# Reading Substitutions in a Nanobody Against a DUF6922 Domain Protein

Target, a DUF6922 domain-containing protein from Bacteroidota (possibly one domain of it): MARDQIKSNSIHISDLSKHLFWDVDSTSIDFEKNKRLIIHRVMDYGLFIDWKILIKLYGIEEIAKIAIQIIDLDKRSASLISLLSGIPKDQFKCYTTPPLMPQHWSF

Starting design, a nanobody: QVQLQESGGGLVQAGGSLRLSCAASGSSSSFDGMGWYRQAPGKQREFVAISLDTIPLYAGSVKGRFTISRDNAKNTVYLQMNSLEPEDTAVYYCNVFRGFVGYWGQGTQVTVSA

Numbering is sequential along each chain as shown, not a standard antibody scheme. Every structure and effect below is computed: the effects come from an interface score given by a structure prediction model, and no experiment confirms them.

The site on the target is mostly helical. In the starting model, the binder's CDR1 and CDR2 meet a stretch holding the target's Phe48, Lys52 and Ile55. CDR3 covers a second stretch, with Arg76, Ser77, Leu80, Leu83 and Leu84. The surface is therefore largely greasy, with positive charge at Lys52 and Arg76. Each round makes one substitution in the template, meaning the best design so far.

## 1. p.Asp32Tyr

Round 1 replaces the acidic Asp32 in CDR1 with a large aromatic residue. The predicted effect is negative, and the template stays as it was. Asp32 packs against the target's Phe48. The model offers no reliable placement for Tyr32, so its contacts cannot be read. One inference is that the lost negative charge matters, although Asp32 shows no salt bridge.

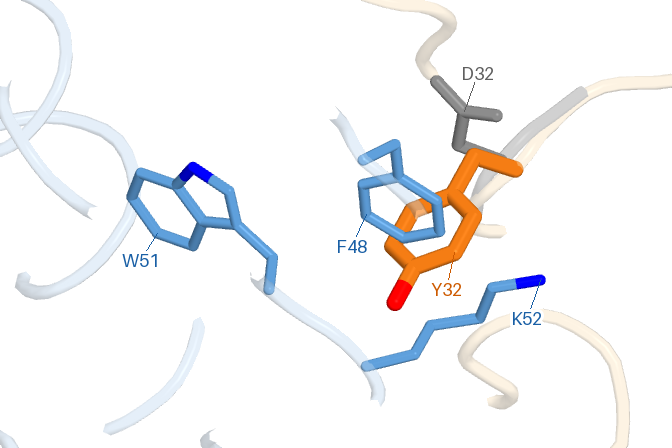
Close-up of p.Asp32Tyr laid onto the earlier design's pose, with the old side chain gray, the new one orange and the target's Phe48, Trp51 and Lys52 blue. These views use one predicted model apiece and draw its polar contacts as dashes; the text counts only contacts that most of the models share.

## 2. p.Asp53Ser

Here the substitution swaps Asp53, in CDR2, for a small, neutral serine. The variant scores below the template, which is kept. Asp53 forms a salt bridge with the target's Lys52. Serine has no charge with which to replace it, and that is the likely reason for the drop, though the pose of Ser53 is too uncertain to inspect.

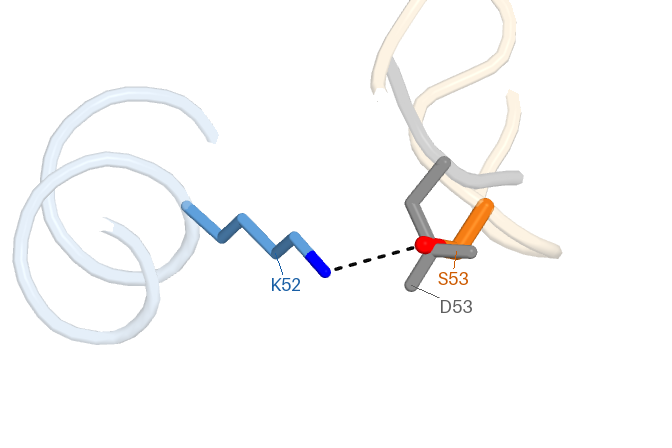
Close-up of p.Asp53Ser beside the target's Lys52.

## 3. p.Phe100Glu

This round turns to CDR3, where Phe100 becomes a negatively charged glutamate. The predicted effect is negative; the template does not change. Phe100 packs on the target's Arg76, Ser77 and Leu80. Arg76 might seem to invite an acid, but no dependable pose shows such a pairing. The loss of a greasy aromatic ring is the simplest inference.

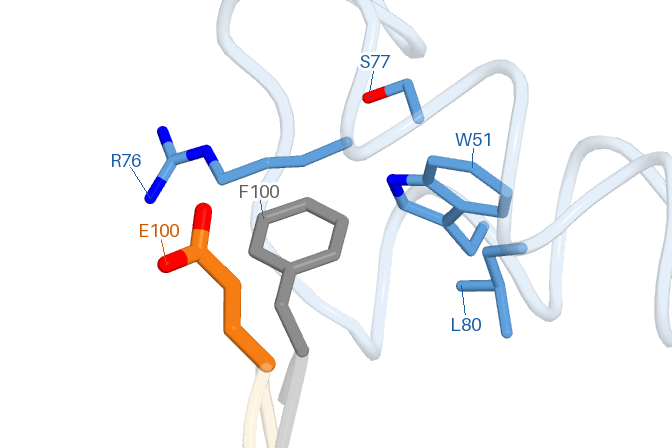
Close-up of p.Phe100Glu laid onto the earlier design's pose, with the target's Trp51, Arg76, Ser77 and Leu80.

## 4. p.Phe100Met

The same position now receives methionine, which is nonpolar and flexible but has no ring. Again the variant scores below the template, and Phe100 remains. The old contacts are those with the target's Arg76, Ser77 and Leu80; the new ones are not confidently modelled. Since methionine is also greasy, the result suggests that hydrophobicity alone does not replace the aromatic ring.

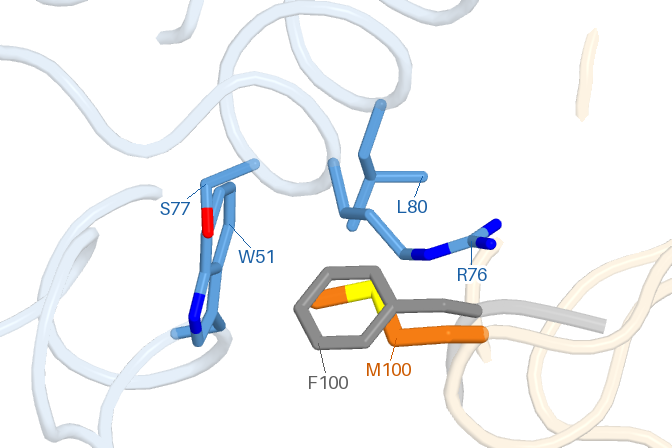
Close-up of p.Phe100Met near the target's Trp51, Arg76, Ser77 and Leu80.

## 5. p.Phe100His

Histidine keeps an aromatic ring at position 100 but makes it smaller and more polar. The predicted effect is negative, so the template carries on unchanged. Phe100's packing on the target's Arg76, Ser77 and Leu80 has no trustworthy counterpart for His100. By inference, a ring is not enough here if it is polar.

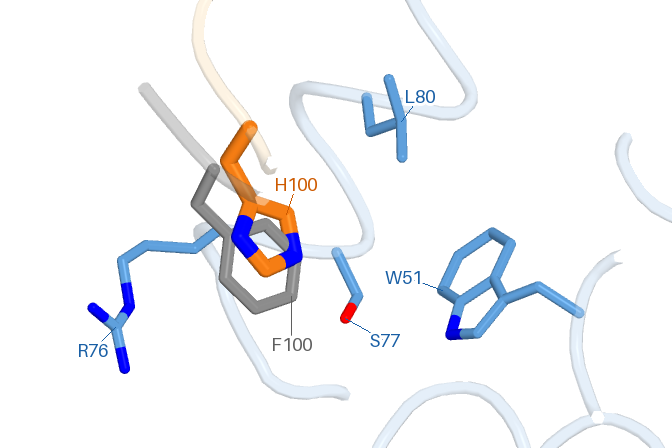
Close-up of p.Phe100His near the target's Trp51, Arg76, Ser77 and Leu80.

## 6. p.Ile50Thr

Round 6 moves to CDR2 and exchanges the greasy Ile50 for threonine, similar in shape but more polar. The predicted effect is positive, and Thr50 joins the template. The contacts do not explain why: Ile50 packs on the target's Leu84, whereas Thr50 only grazes it. The gain comes with less visible contact, so its cause stays open.

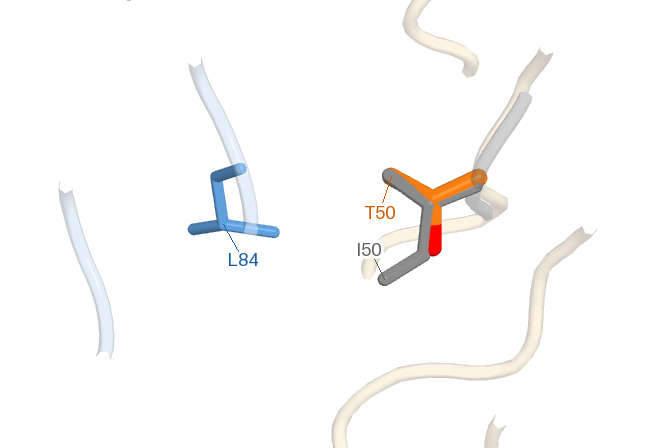
Close-up of p.Ile50Thr beside the target's Leu84.

## 7. p.Leu52Phe

Leu52, also in CDR2, is replaced by the larger, aromatic phenylalanine. The variant scores level with the template, which therefore stays with Leu52. The leucine packs on the target's Phe48 and Leu84. Phe52 keeps Phe48, adds Trp51, Lys52 and Ile55, and gives up Leu84. The gains and the loss may roughly cancel.

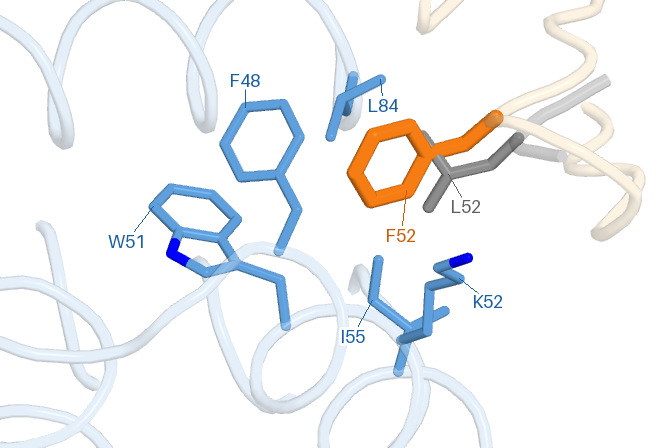
Close-up of p.Leu52Phe among the target's Phe48, Trp51, Lys52, Ile55 and Leu84.

## 8. p.Phe100Ile

Position 100 in CDR3 returns, this time with isoleucine: nonpolar, branched and without a ring. The predicted effect is strongly negative, and the template keeps Phe100. The phenylalanine's contacts are with the target's Arg76, Ser77 and Leu80; those of Ile100 cannot be read with confidence. Together with the Glu, Met and His variants, this suggests that the site favors a side chain both aromatic and nonpolar.

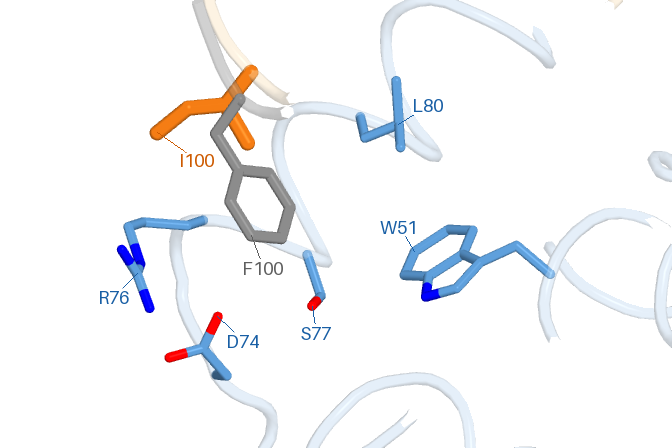
Close-up of p.Phe100Ile near the target's Trp51, Asp74, Arg76, Ser77 and Leu80.

## 9. p.Leu57Asp

This substitution puts a negative charge in place of the greasy Leu57 in CDR2. The variant scores above the template and becomes the new one. Leu57 makes only slight contact with the target's Ile55 and Leu84. Asp57 forms a salt bridge with the target's Arg3, packs on Ile55, Gly59 and Ile60, and its side chain hydrogen-bonds to the backbone of Ile60.

The whole pose shifts too. The binder's Tyr37 moves its packing from the target's Leu83 to Leu84 and gains a hydrogen bond to the Leu84 backbone, Phe47 now packs on Ile60, and Leu52 loses Leu84. The new polar contacts plausibly help, but the shift prevents a clean accounting.

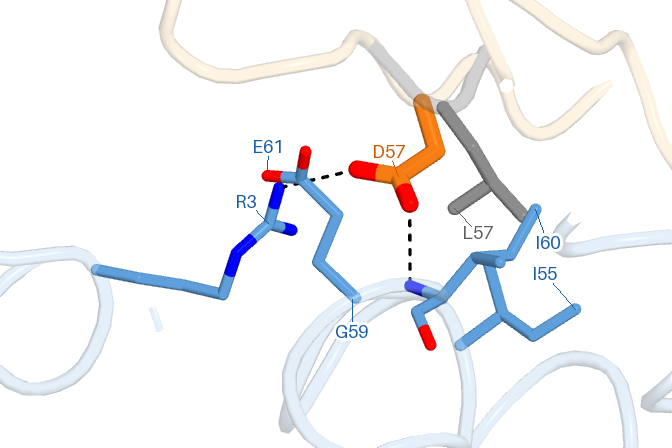
Close-up of p.Leu57Asp, with the old binder laid onto the new pose and the target's Arg3, Ile55, Gly59, Ile60 and Glu61.

## 10. p.Asp32Leu

Back in CDR1, Asp32 becomes leucine, which is nonpolar and uncharged. The predicted effect is negative, and Asp32 stays. Both side chains pack on the target's Phe48, so that contact does not explain the drop. Elsewhere the binder's Leu52 and Asp53 lose packing on Lys52, and Trp104 loses Leu83, while Tyr37 gains Ser85, Leu52 gains Leu84, and Thr50 gains a hydrogen bond to the Leu84 backbone. Tyrosine and leucine both remove the acid, which again hints that its charge is useful.

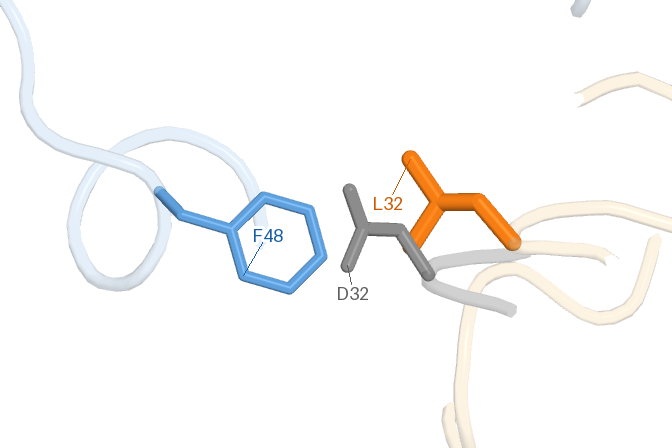
Close-up of p.Asp32Leu beside the target's Phe48.

## 11. p.Ile55Glu

In CDR2, the nonpolar Ile55 gives way to a negatively charged glutamate. The variant scores below the template, which is retained. Ile55 packs on the target's Lys52 and Lys56. Glu55 might be expected to pair with them, yet it only brushes Lys56, and no salt bridge appears. The binder's Leu52 also loses Phe48 and Lys52, and Asp53 loses Phe48, while Tyr37 gains Ser85. The lost packing is a likely cause.

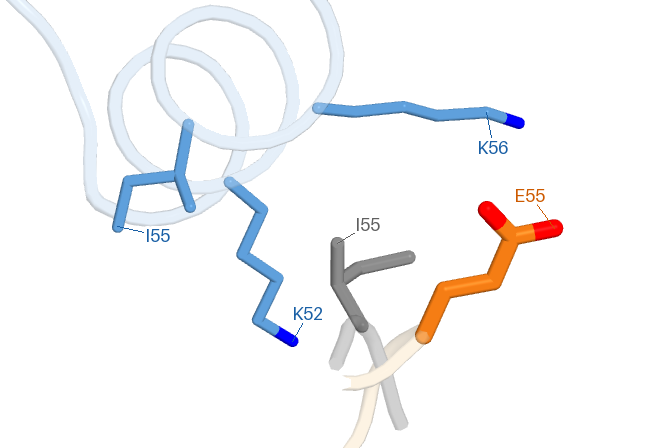
Close-up of p.Ile55Glu near the target's Lys52, Ile55 and Lys56.

## 12. p.Leu52Phe

The substitution from round 7 is made again, now in a template that carries Asp57 and sits in the shifted pose. The predicted effect is positive, and Phe52 is carried forward. Here Leu52 already packs on the target's Phe48, Trp51, Lys52 and Ile55. Phe52 keeps all of these and adds Leu84, the contact it gave up in round 7. A larger side chain that gains contact without losing any is a reasonable explanation.

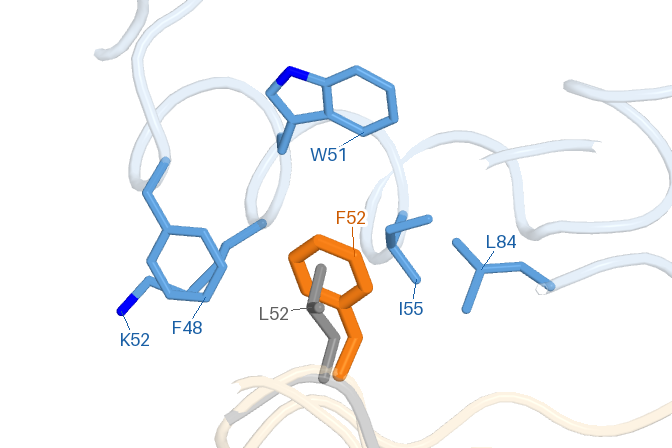
Close-up of p.Leu52Phe among the target's Phe48, Trp51, Lys52, Ile55 and Leu84.

## 13. p.Thr50Arg

Thr50 is exchanged for arginine, long and positively charged. The predicted effect is strongly negative, and the template holds on to threonine. Thr50 packs on the target's Ile60. Arg50 instead packs on Leu84 and hydrogen-bonds to its backbone, but the pose shifts: the binder's Phe47 loses Ile60, and Tyr37 trades its Leu84 contacts for packing on Leu83. Phe100 gains Trp51. The inference is that so large a side chain does not fit the template's arrangement.

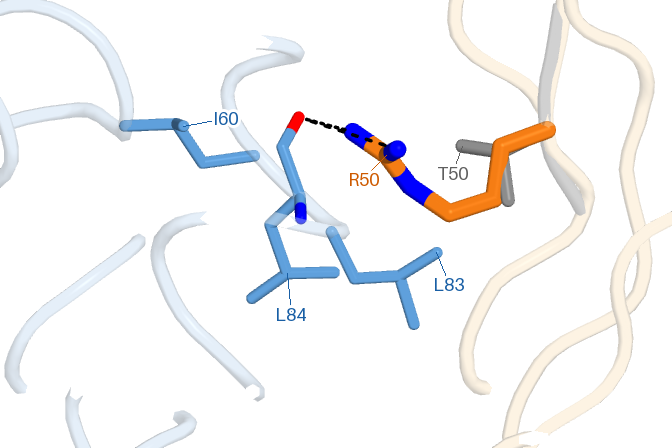
Close-up of p.Thr50Arg, with the old binder laid onto the new pose and the target's Ile60, Leu83 and Leu84.

## 14. p.Ala59Leu

Near the end of CDR2, the small Ala59 becomes the bulkier leucine. The variant scores far below the template, which stays. Both residues touch the target's Glu61 only lightly, and the one change elsewhere is that the binder's Phe47 loses its packing on Glu61. That seems little to account for so large a drop; the added bulk may be poorly tolerated.

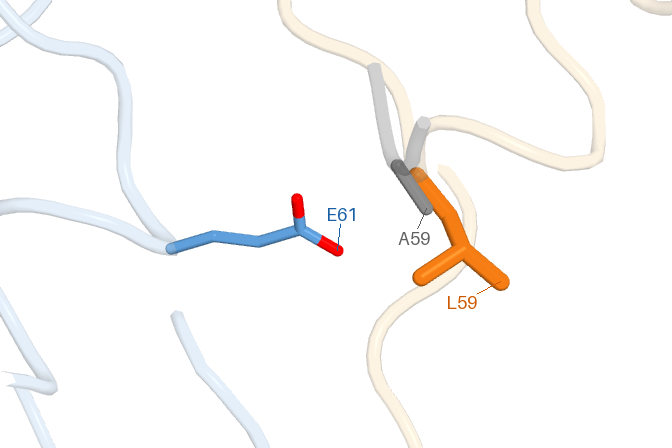
Close-up of p.Ala59Leu beside the target's Glu61.

## 15. p.Asp53Ser

Round 2's substitution is repeated in the current template. The predicted effect is negative once more, and Asp53 remains. This time the pose can be read: Ser53 still packs on the target's Phe48 and Lys52, as Asp53 does, but the salt bridge with Lys52 is gone. With the packing kept, the missing charge pairing is the likeliest reason.

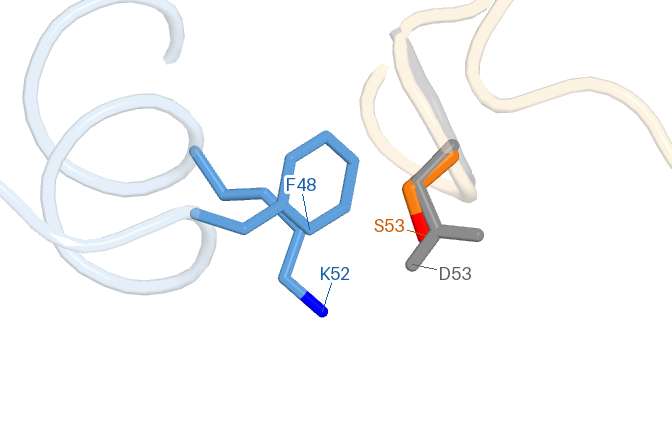
Close-up of p.Asp53Ser near the target's Phe48 and Lys52.

## 16. p.Thr50Ser

Threonine at position 50 is trimmed to serine, which keeps the hydroxyl group but lacks the methyl. The variant scores far below the template, so Thr50 stays. Where Thr50 packs on the target's Ile60, Ser50 scarcely reaches it. The binder's Phe47 loses Glu61, and the backbone hydrogen bond from Gly60 to Glu61 disappears, while Tyr37 gains Leu83. The missing methyl may matter, though the size of the drop is surprising.

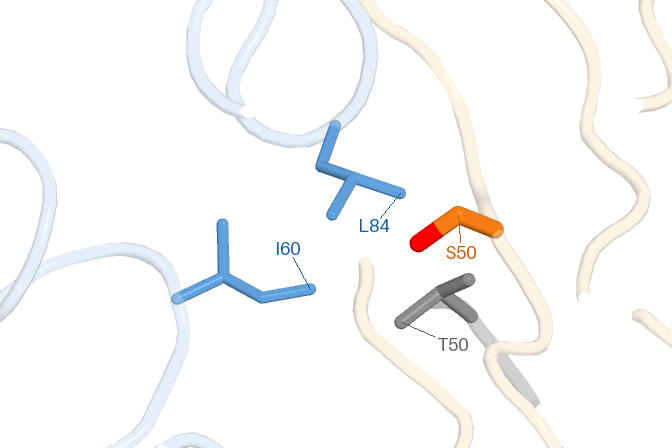
Close-up of p.Thr50Ser near the target's Ile60 and Leu84.

## The final design

The best design combines p.Ile50Thr, p.Leu52Phe and p.Leu57Asp. It scores far above the starting design, and its interface is confidently modelled.

Final design: QVQLQESGGGLVQAGGSLRLSCAASGSSSSFDGMGWYRQAPGKQREFVATSFDTIPDYAGSVKGRFTISRDNAKNTVYLQMNSLEPEDTAVYYCNVFRGFVGYWGQGTQVTVSA

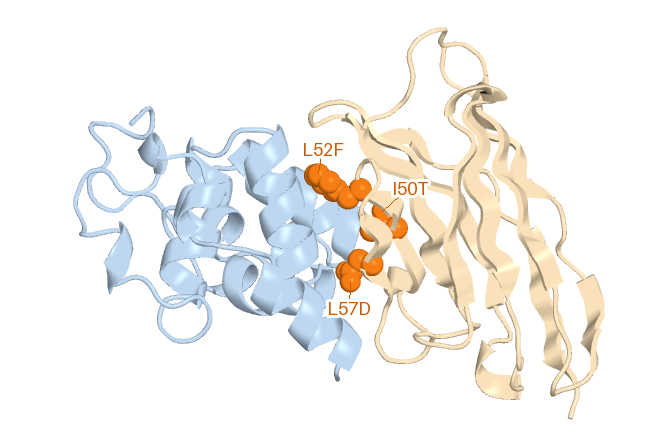
The whole final complex, with the target pale blue, the binder pale orange and the side chains that differ from the start shown as orange spheres.

## What this target wants from a binder

The predictions favor a large, nonpolar aromatic residue at binder position 100, facing the target's Arg76 and Leu80: Glu, Met, His and Ile all score lower. They also favor phenylalanine at 52, spread over Phe48, Trp51, Lys52, Ile55 and Leu84, although its benefit appears only once Asp57 is in place.

Acids are favored at three positions. Asp53 pairs with the target's Lys52, and serine scores lower in both templates. Asp32 outscores Tyr and Leu, for less obvious reasons. Asp57 outscores leucine and hydrogen-bonds to the Ile60 backbone; its salt bridge with Arg3 is absent from the final model, so that contact deserves less trust. An acid is not welcome everywhere near lysines, however: at 55, nonpolar isoleucine is preferred to glutamate.

Position 50 favors threonine over Ile, Arg and Ser, so both bulk and over-trimming are best avoided, and position 59 favors a small alanine over leucine. The binder's Tyr37, Phe47, Asn95, Phe97 and Trp104 also line the modelled interface, but they are never varied, so their importance remains untested even in prediction.